User: Which surface of ribosomal protein uL30 from Staphylothermus marinus does this nanobody cover?

Target: MPDLYAIIRIRGRLDVPPDVDYTLKLLRLHKKFHMVIYPSNQPGLKGMLQKAKDWITWGEINYETLVELLRKRGRTLGNKPLTDEFVDKYLSKYGIYGGIQGLAKALLEGKIKLHKLEVIKPVFRLHPPRGGFKRSTKRPFNDGGELGYRGKSINELIKRML

Starting nanobody: QVQLVESGGGLVQPGGSLRLSCVASGFTFSSAYLVFMGWFRQAPGKEREGLSRILLEDPDLTSYSDSVKGRFTISRDNAKNTVYLQMNSLKPEDTAVYYCARRETIISDDESWNYWGQGTQVTVSS

Advisor: It covers a hydrophobic patch formed by target L77, F86, Y90, Y94, L117 and V119, bordered by the charged K93, K116 and E118. Every structure and outcome here is computed, with no laboratory measurement behind it. Numbering is sequential along each chain, and each trial edits the best design so far, called the reference.

User: Would L34N/L55A/S108R leave binding unaffected?

Advisor: No, predicted binding drops. In the starting design, binder L34 and L55 lie against target Y90, while S108 hydrogen-bonds to target K116 and E118. The variant cannot be placed reliably. Less hydrophobic cover for Y90 is a plausible cause, but the edits are not separated.

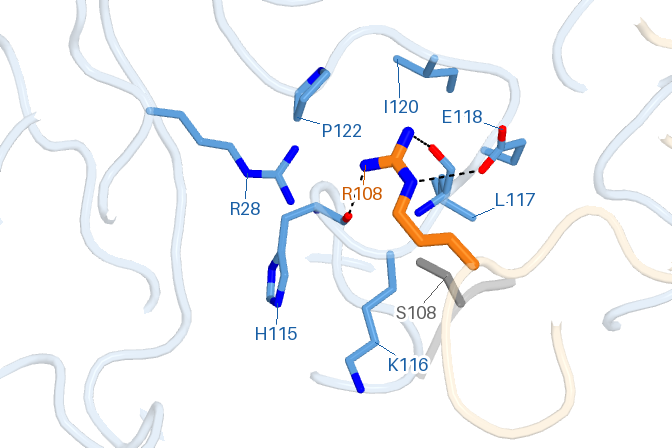
Binder S108R, with the old side chain gray and the new one orange, is shown with target residues in blue, including R28, K116 and E118. Each close-up shows one of several predicted models, with close polar atoms joined by dashes; only those that persist from model to model count as bonds in the text.

User: What is the expected affinity change for L34M?

Advisor: A predicted increase, making this the reference. Like leucine, this CDR1 methionine contacts target Y90 and K93, and its flexible chain may fit them better. Elsewhere, binder E57 gains a salt bridge to target K89, and S108 loses one hydrogen bond to the target K116 backbone.

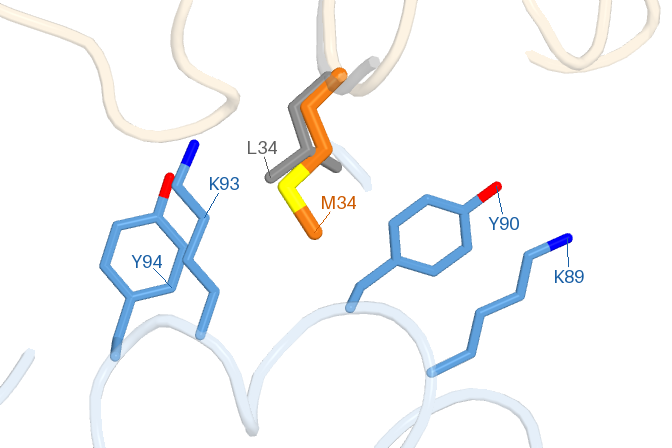
Binder L34M is shown with target K89, Y90, K93 and Y94.

User: Briefly, how should R53A/I107E affect binding?

Advisor: It is expected to diminish binding greatly. In the reference, binder R53 forms a salt bridge with target E118, and I107 rests on target Y94. No dependable pose emerges for the variant. Removing the charge pair or putting a carboxylate against an aromatic ring could each be responsible.

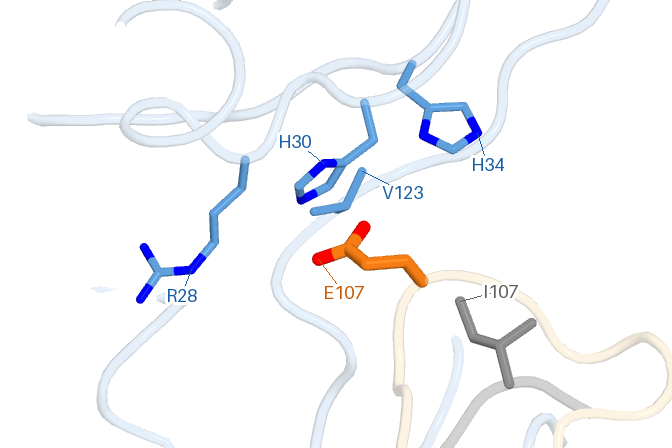
Binder I107E is shown with target R28, H30, H34 and V123, the old binder overlaid on the new pose.

User: Is it true that D60E/S108R would leave binding unchanged?

Advisor: No, modelled binding falls sharply. Binder D60 only grazes target G78, whereas E60 reaches a salt bridge with target K80. However, R108 holds no stable contact, giving up serine's bonds to target K116 and E118, and binder I106 leaves target Y94 and L117. The loosened CDR3 probably outweighs the new charge pair.

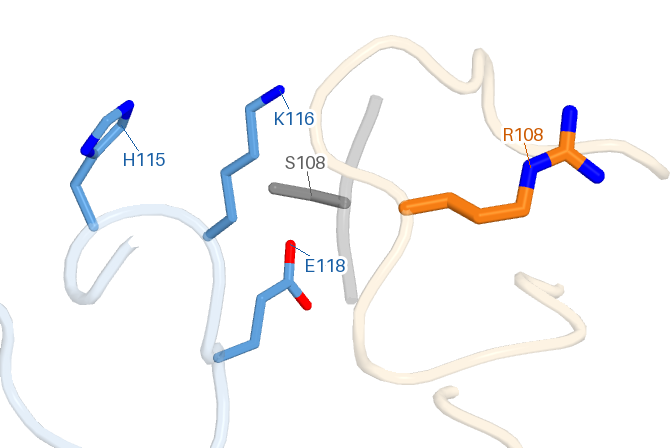
Binder S108R is shown with target H115, K116 and E118.

User: What affinity change is expected for R53Q/I106K?

Advisor: A large predicted decrease. Binder I106 normally nestles among target Y90, Y94, L117 and V119, and R53 pairs with target E118. The variant's placement is uncertain. Burying lysine in that hydrophobic site is probably costly, though glutamine also removes the charge at position 53.

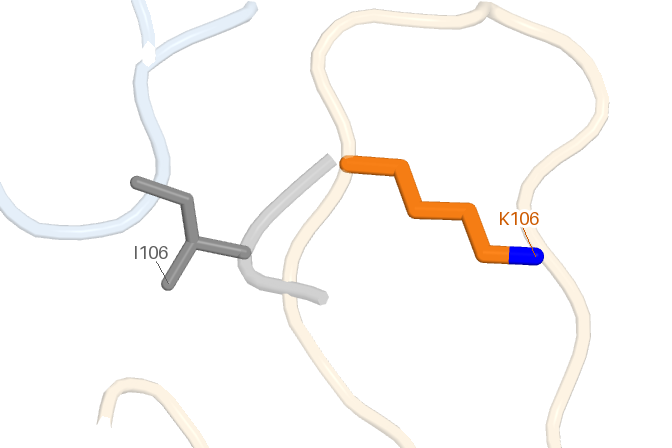
Binder I106K is shown with the old binder overlaid on the new pose and no target residue near enough to draw.

User: In short, what should R103K/T105Q do to binding?

Advisor: It is expected to weaken binding. Binder K103 keeps the salt bridge to target E118. Q105 trades threonine's hydrogen bond to target Y94 for bonds to the backbone of K116 and E118. Meanwhile, binder M34 shifts from target Y90 and K93 to Y94, and F36 loses target V119, so the new bonds may come at the expense of packing.

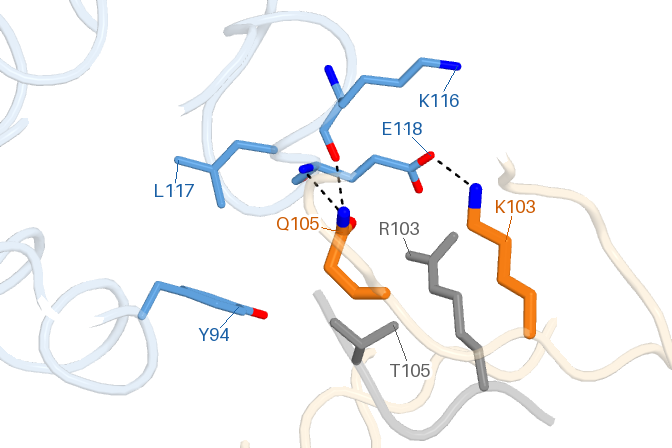
Binder T105Q and R103K are shown with target Y94, K116, L117 and E118.

User: Would binding stay the same with Y33T/D60E/S108R?

Advisor: No, predicted binding rises, and this becomes the reference. Binder R108 keeps serine's backbone bond to target K116 and adds a salt bridge to E118, despite nearing the positive R28. Binder E60 only skims the target, and position 33 loses its faint contact with target K89. Y33T alone separates this from the much poorer D60E/S108R variant, so it matters in this combination. The smaller residue may let the loops settle differently, but its own contacts do not explain the effect.

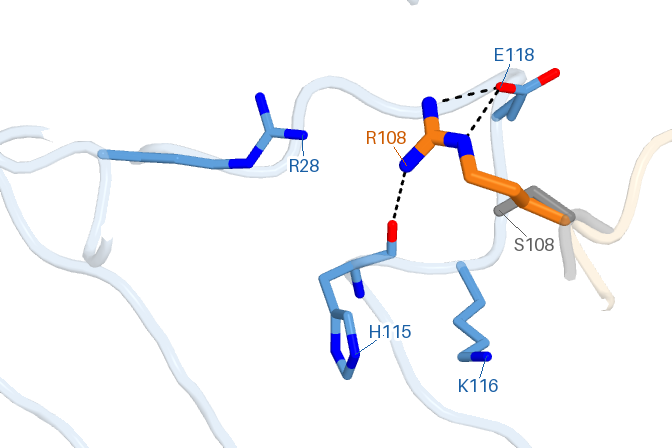
Binder S108R is shown with target R28, H115, K116 and E118.

User: How is affinity expected to change with R103K/E104D/E111S?

Advisor: It is predicted to increase, and all three edits carry forward. Binder position 103 still pairs with target E118, while 104 and 111 have no lasting target contact before or after. Binder F36 regains target V119, lost in the previous trial. An indirect effect on CDR3 shape is possible, with no single edit earning the credit.

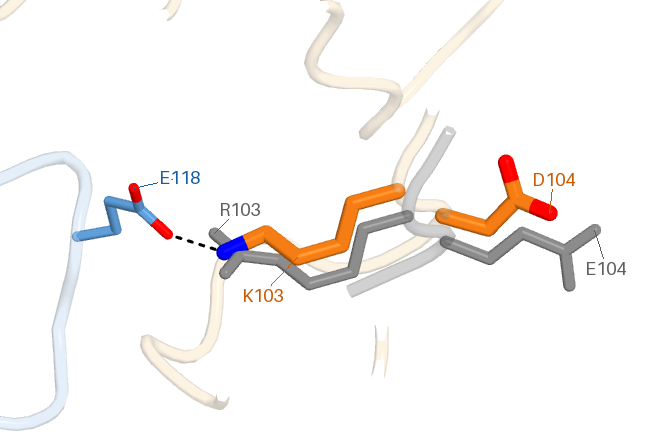
Binder R103K and E104D are shown with target E118.

User: Briefly, what is the expected effect of R108V?

Advisor: It is expected to diminish binding. Valine retains the backbone bond to target K116 and the packing against K116 and E118, but lacks arginine's hydrogen bond to the target H115 backbone. Binder L61 also loses target V119. A long hydrogen-bond donor seems worth having here, even near target R28.

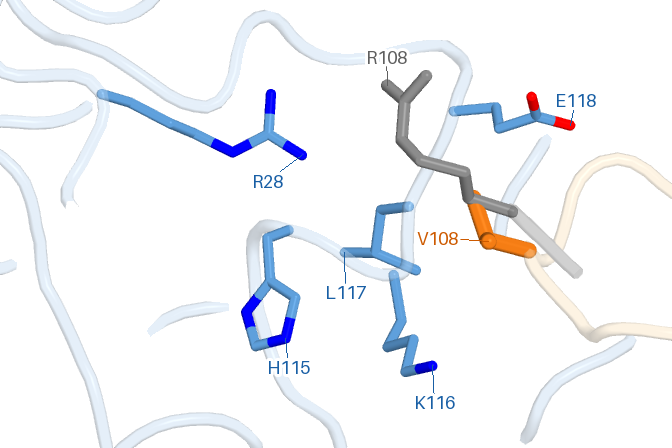
Binder R108V is shown with target R28, H115, K116, L117 and E118.

User: Is it true that D58N/W113F would leave binding unaffected?

Advisor: Yes, predicted binding is essentially unaffected, so the reference stays. Binder N58 hydrogen-bonds to target Y90, which aspartate only brushes, and neither residue at 113 engages the target. Binder R108 gains contacts with target L117, I120 and P122, but I106 loses target Y90. The gains and losses may cancel.

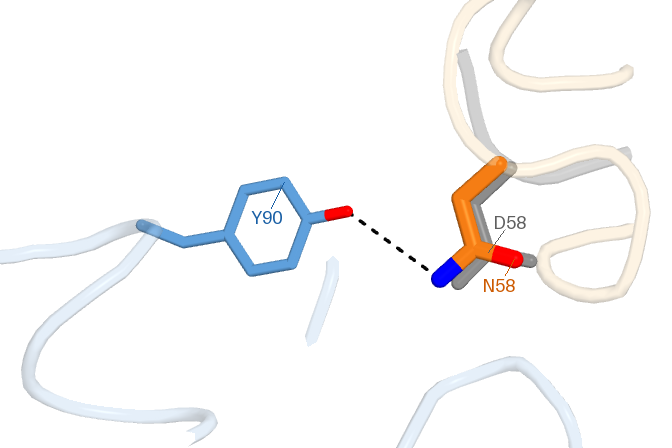
Binder D58N is shown with target Y90.

User: What is the expected affinity change for R108P?

Advisor: A large computed decrease, with no trustworthy pose. Binder R108 bonds backbone to backbone with target K116, as serine and valine can. Proline has no amide hydrogen and restricts the backbone, so it probably disrupts that pairing as well as removing arginine's side-chain contacts.

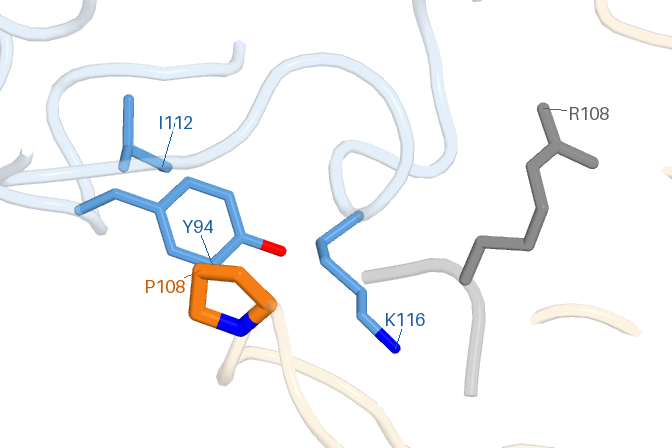
Binder R108P is shown with target Y94, I112 and K116, the old binder overlaid on the new pose.

User: How should L61V/R108Q affect binding?

Advisor: It is expected to weaken binding greatly. Binder L61 fits against target L77, F86, Y90 and V119, while R108 grips target H115, K116 and E118. The new contacts cannot be assigned with confidence. Valine may be too short for the patch, and glutamine lacks arginine's charge and reach, so either could contribute.

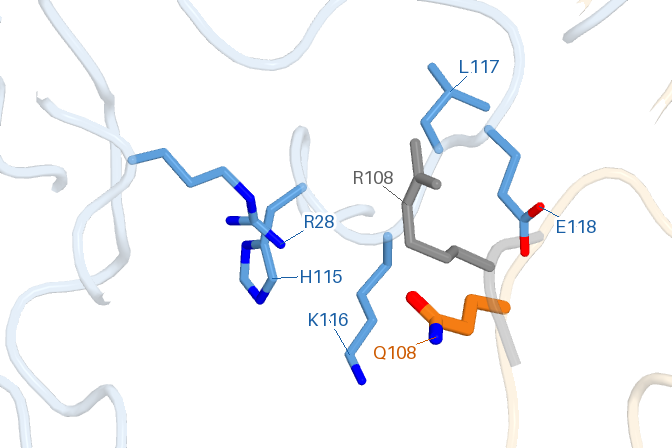
Binder R108Q is shown with target R28, H115, K116, L117 and E118.

User: Would D58N/S112L leave binding as it is?

Advisor: Not quite: predicted binding rises slightly, giving a new reference. Binder N58 again bonds to target Y90, and R108 again reaches target L117, I120 and P122, while E60 loses a salt bridge to target K80. This time binder I106 keeps Y90, which may help. Position 112 makes no persistent target contact as serine or leucine, leaving its role unclear.

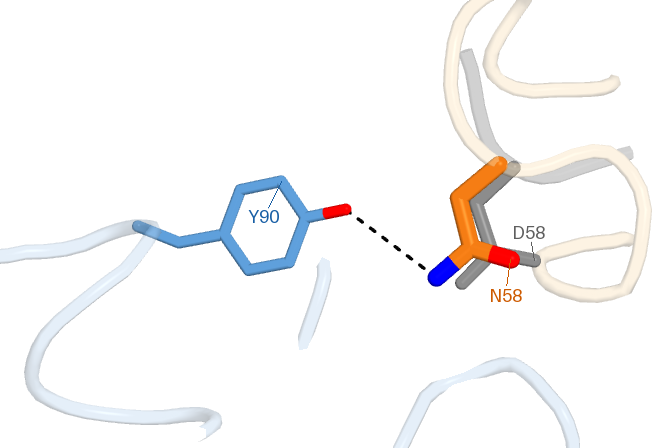
Binder D58N is shown beside target Y90.

User: What change in affinity is expected from M34L/E60D/K103R?

Advisor: None to speak of is predicted, and the reference stands. Binder position 34 moves from target Y90 to K93, 60 stays peripheral, and 103 still pairs with target E118. Binder R108 exchanges its newest contacts for a salt bridge to E118, while T105 and I106 gain hydrogen bonds to target Y94. These may offset the loss of methionine.

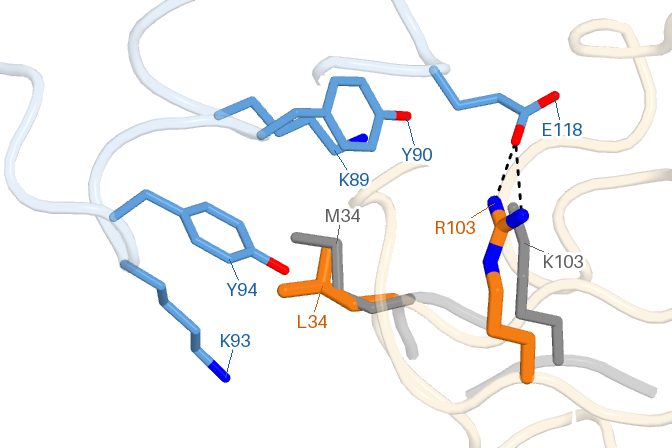
Binder M34L and K103R are shown with target K89, Y90, K93, Y94 and E118.

User: Briefly, what should W113F do by itself?

Advisor: It is expected to enhance binding slightly, and it is kept. Neither ring at this CDR3 position makes a steady target contact, although binder E60 recovers its salt bridge to target K80. The benefit is probably indirect and dependent on context, since the earlier D58N/W113F trial shows none.

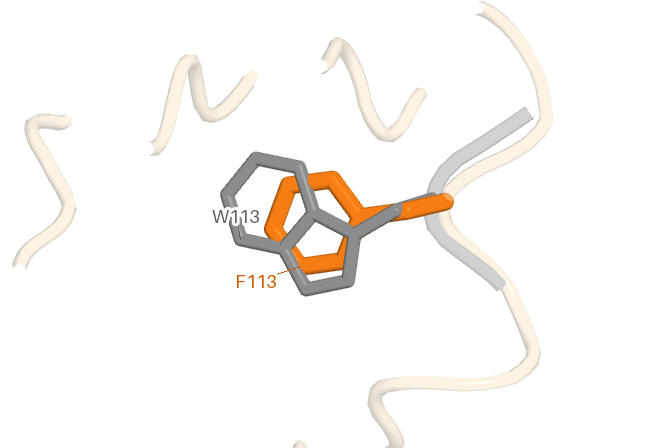
Binder W113F is shown with no target residue near enough to draw.

User: Is it true that M34G/E60D/F113W would leave binding unaffected?

Advisor: No, modelled binding drops. Binder M34 leans on target Y90, whereas glycine merely skims K93. The shorter D60 loses the salt bridge to target K80, and position 113 still has no stable contact. Binder L61 also loses Y90, although E57 moves against it. Poorer hydrophobic packing there is a plausible cause, but the two reversions may contribute.

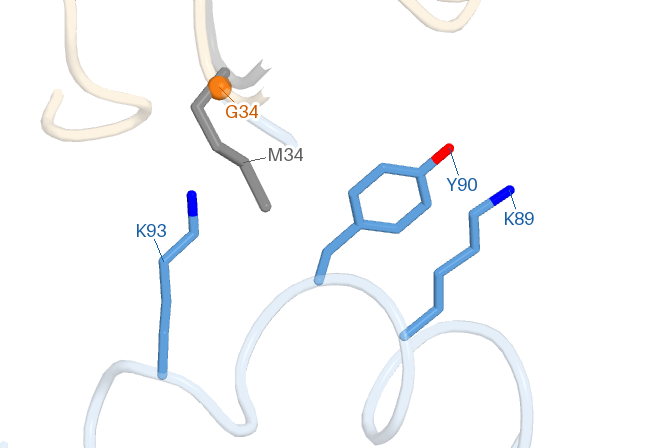
Binder M34G is shown with target K89, Y90 and K93.

User: Which design is best overall?

Advisor: It is the one carrying Y33T/L34M/D58N/D60E/R103K/E104D/S108R/E111S/S112L/W113F. It is predicted to bind far better than the start, with a confidently modelled interface.

Final nanobody: QVQLVESGGGLVQPGGSLRLSCVASGFTFSSATMVFMGWFRQAPGKEREGLSRILLENPELTSYSDSVKGRFTISRDNAKNTVYLQMNSLKPEDTAVYYCARKDTIIRDDSLFNYWGQGTQVTVSS

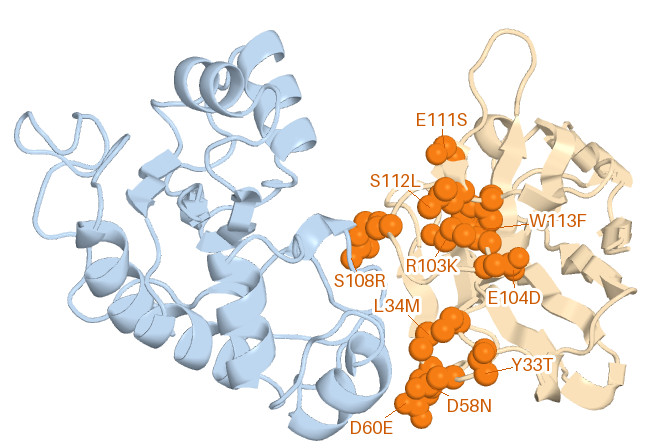
The whole final complex is shown with the target pale blue, the binder pale orange and the side chains that differ from the start as orange spheres.

User: What does this target want from a binder?

Advisor: The predictions favor hydrophobic side chains over target L77, F86, Y90, Y94 and V119. Binder L61 and I106 span this patch, supported by M34, F36, L55 and I107. Methionine at 34 outperforms leucine as a lone edit.

They also favor positive charge around target E118, supplied by binder R53 and either lysine or arginine at 103. Position 108 does best with a backbone able to pair with target K116 and a long donor side chain that reaches nearby backbone oxygens. Arginine serves well, though here only in designs that also carry T33. At the rim, binder N58 and E60 offer polar contacts to target Y90 and K80, but neither is tested alone.

The predictions argue against proline or, less strongly, valine at 108. Combined edits also suggest avoiding charges at 106 and 107, loss of the charge at 53, and small or polar replacements at 34, 55 and 61. An added hydrogen bond or salt bridge appears to offer little when the central hydrophobic packing loosens along with it.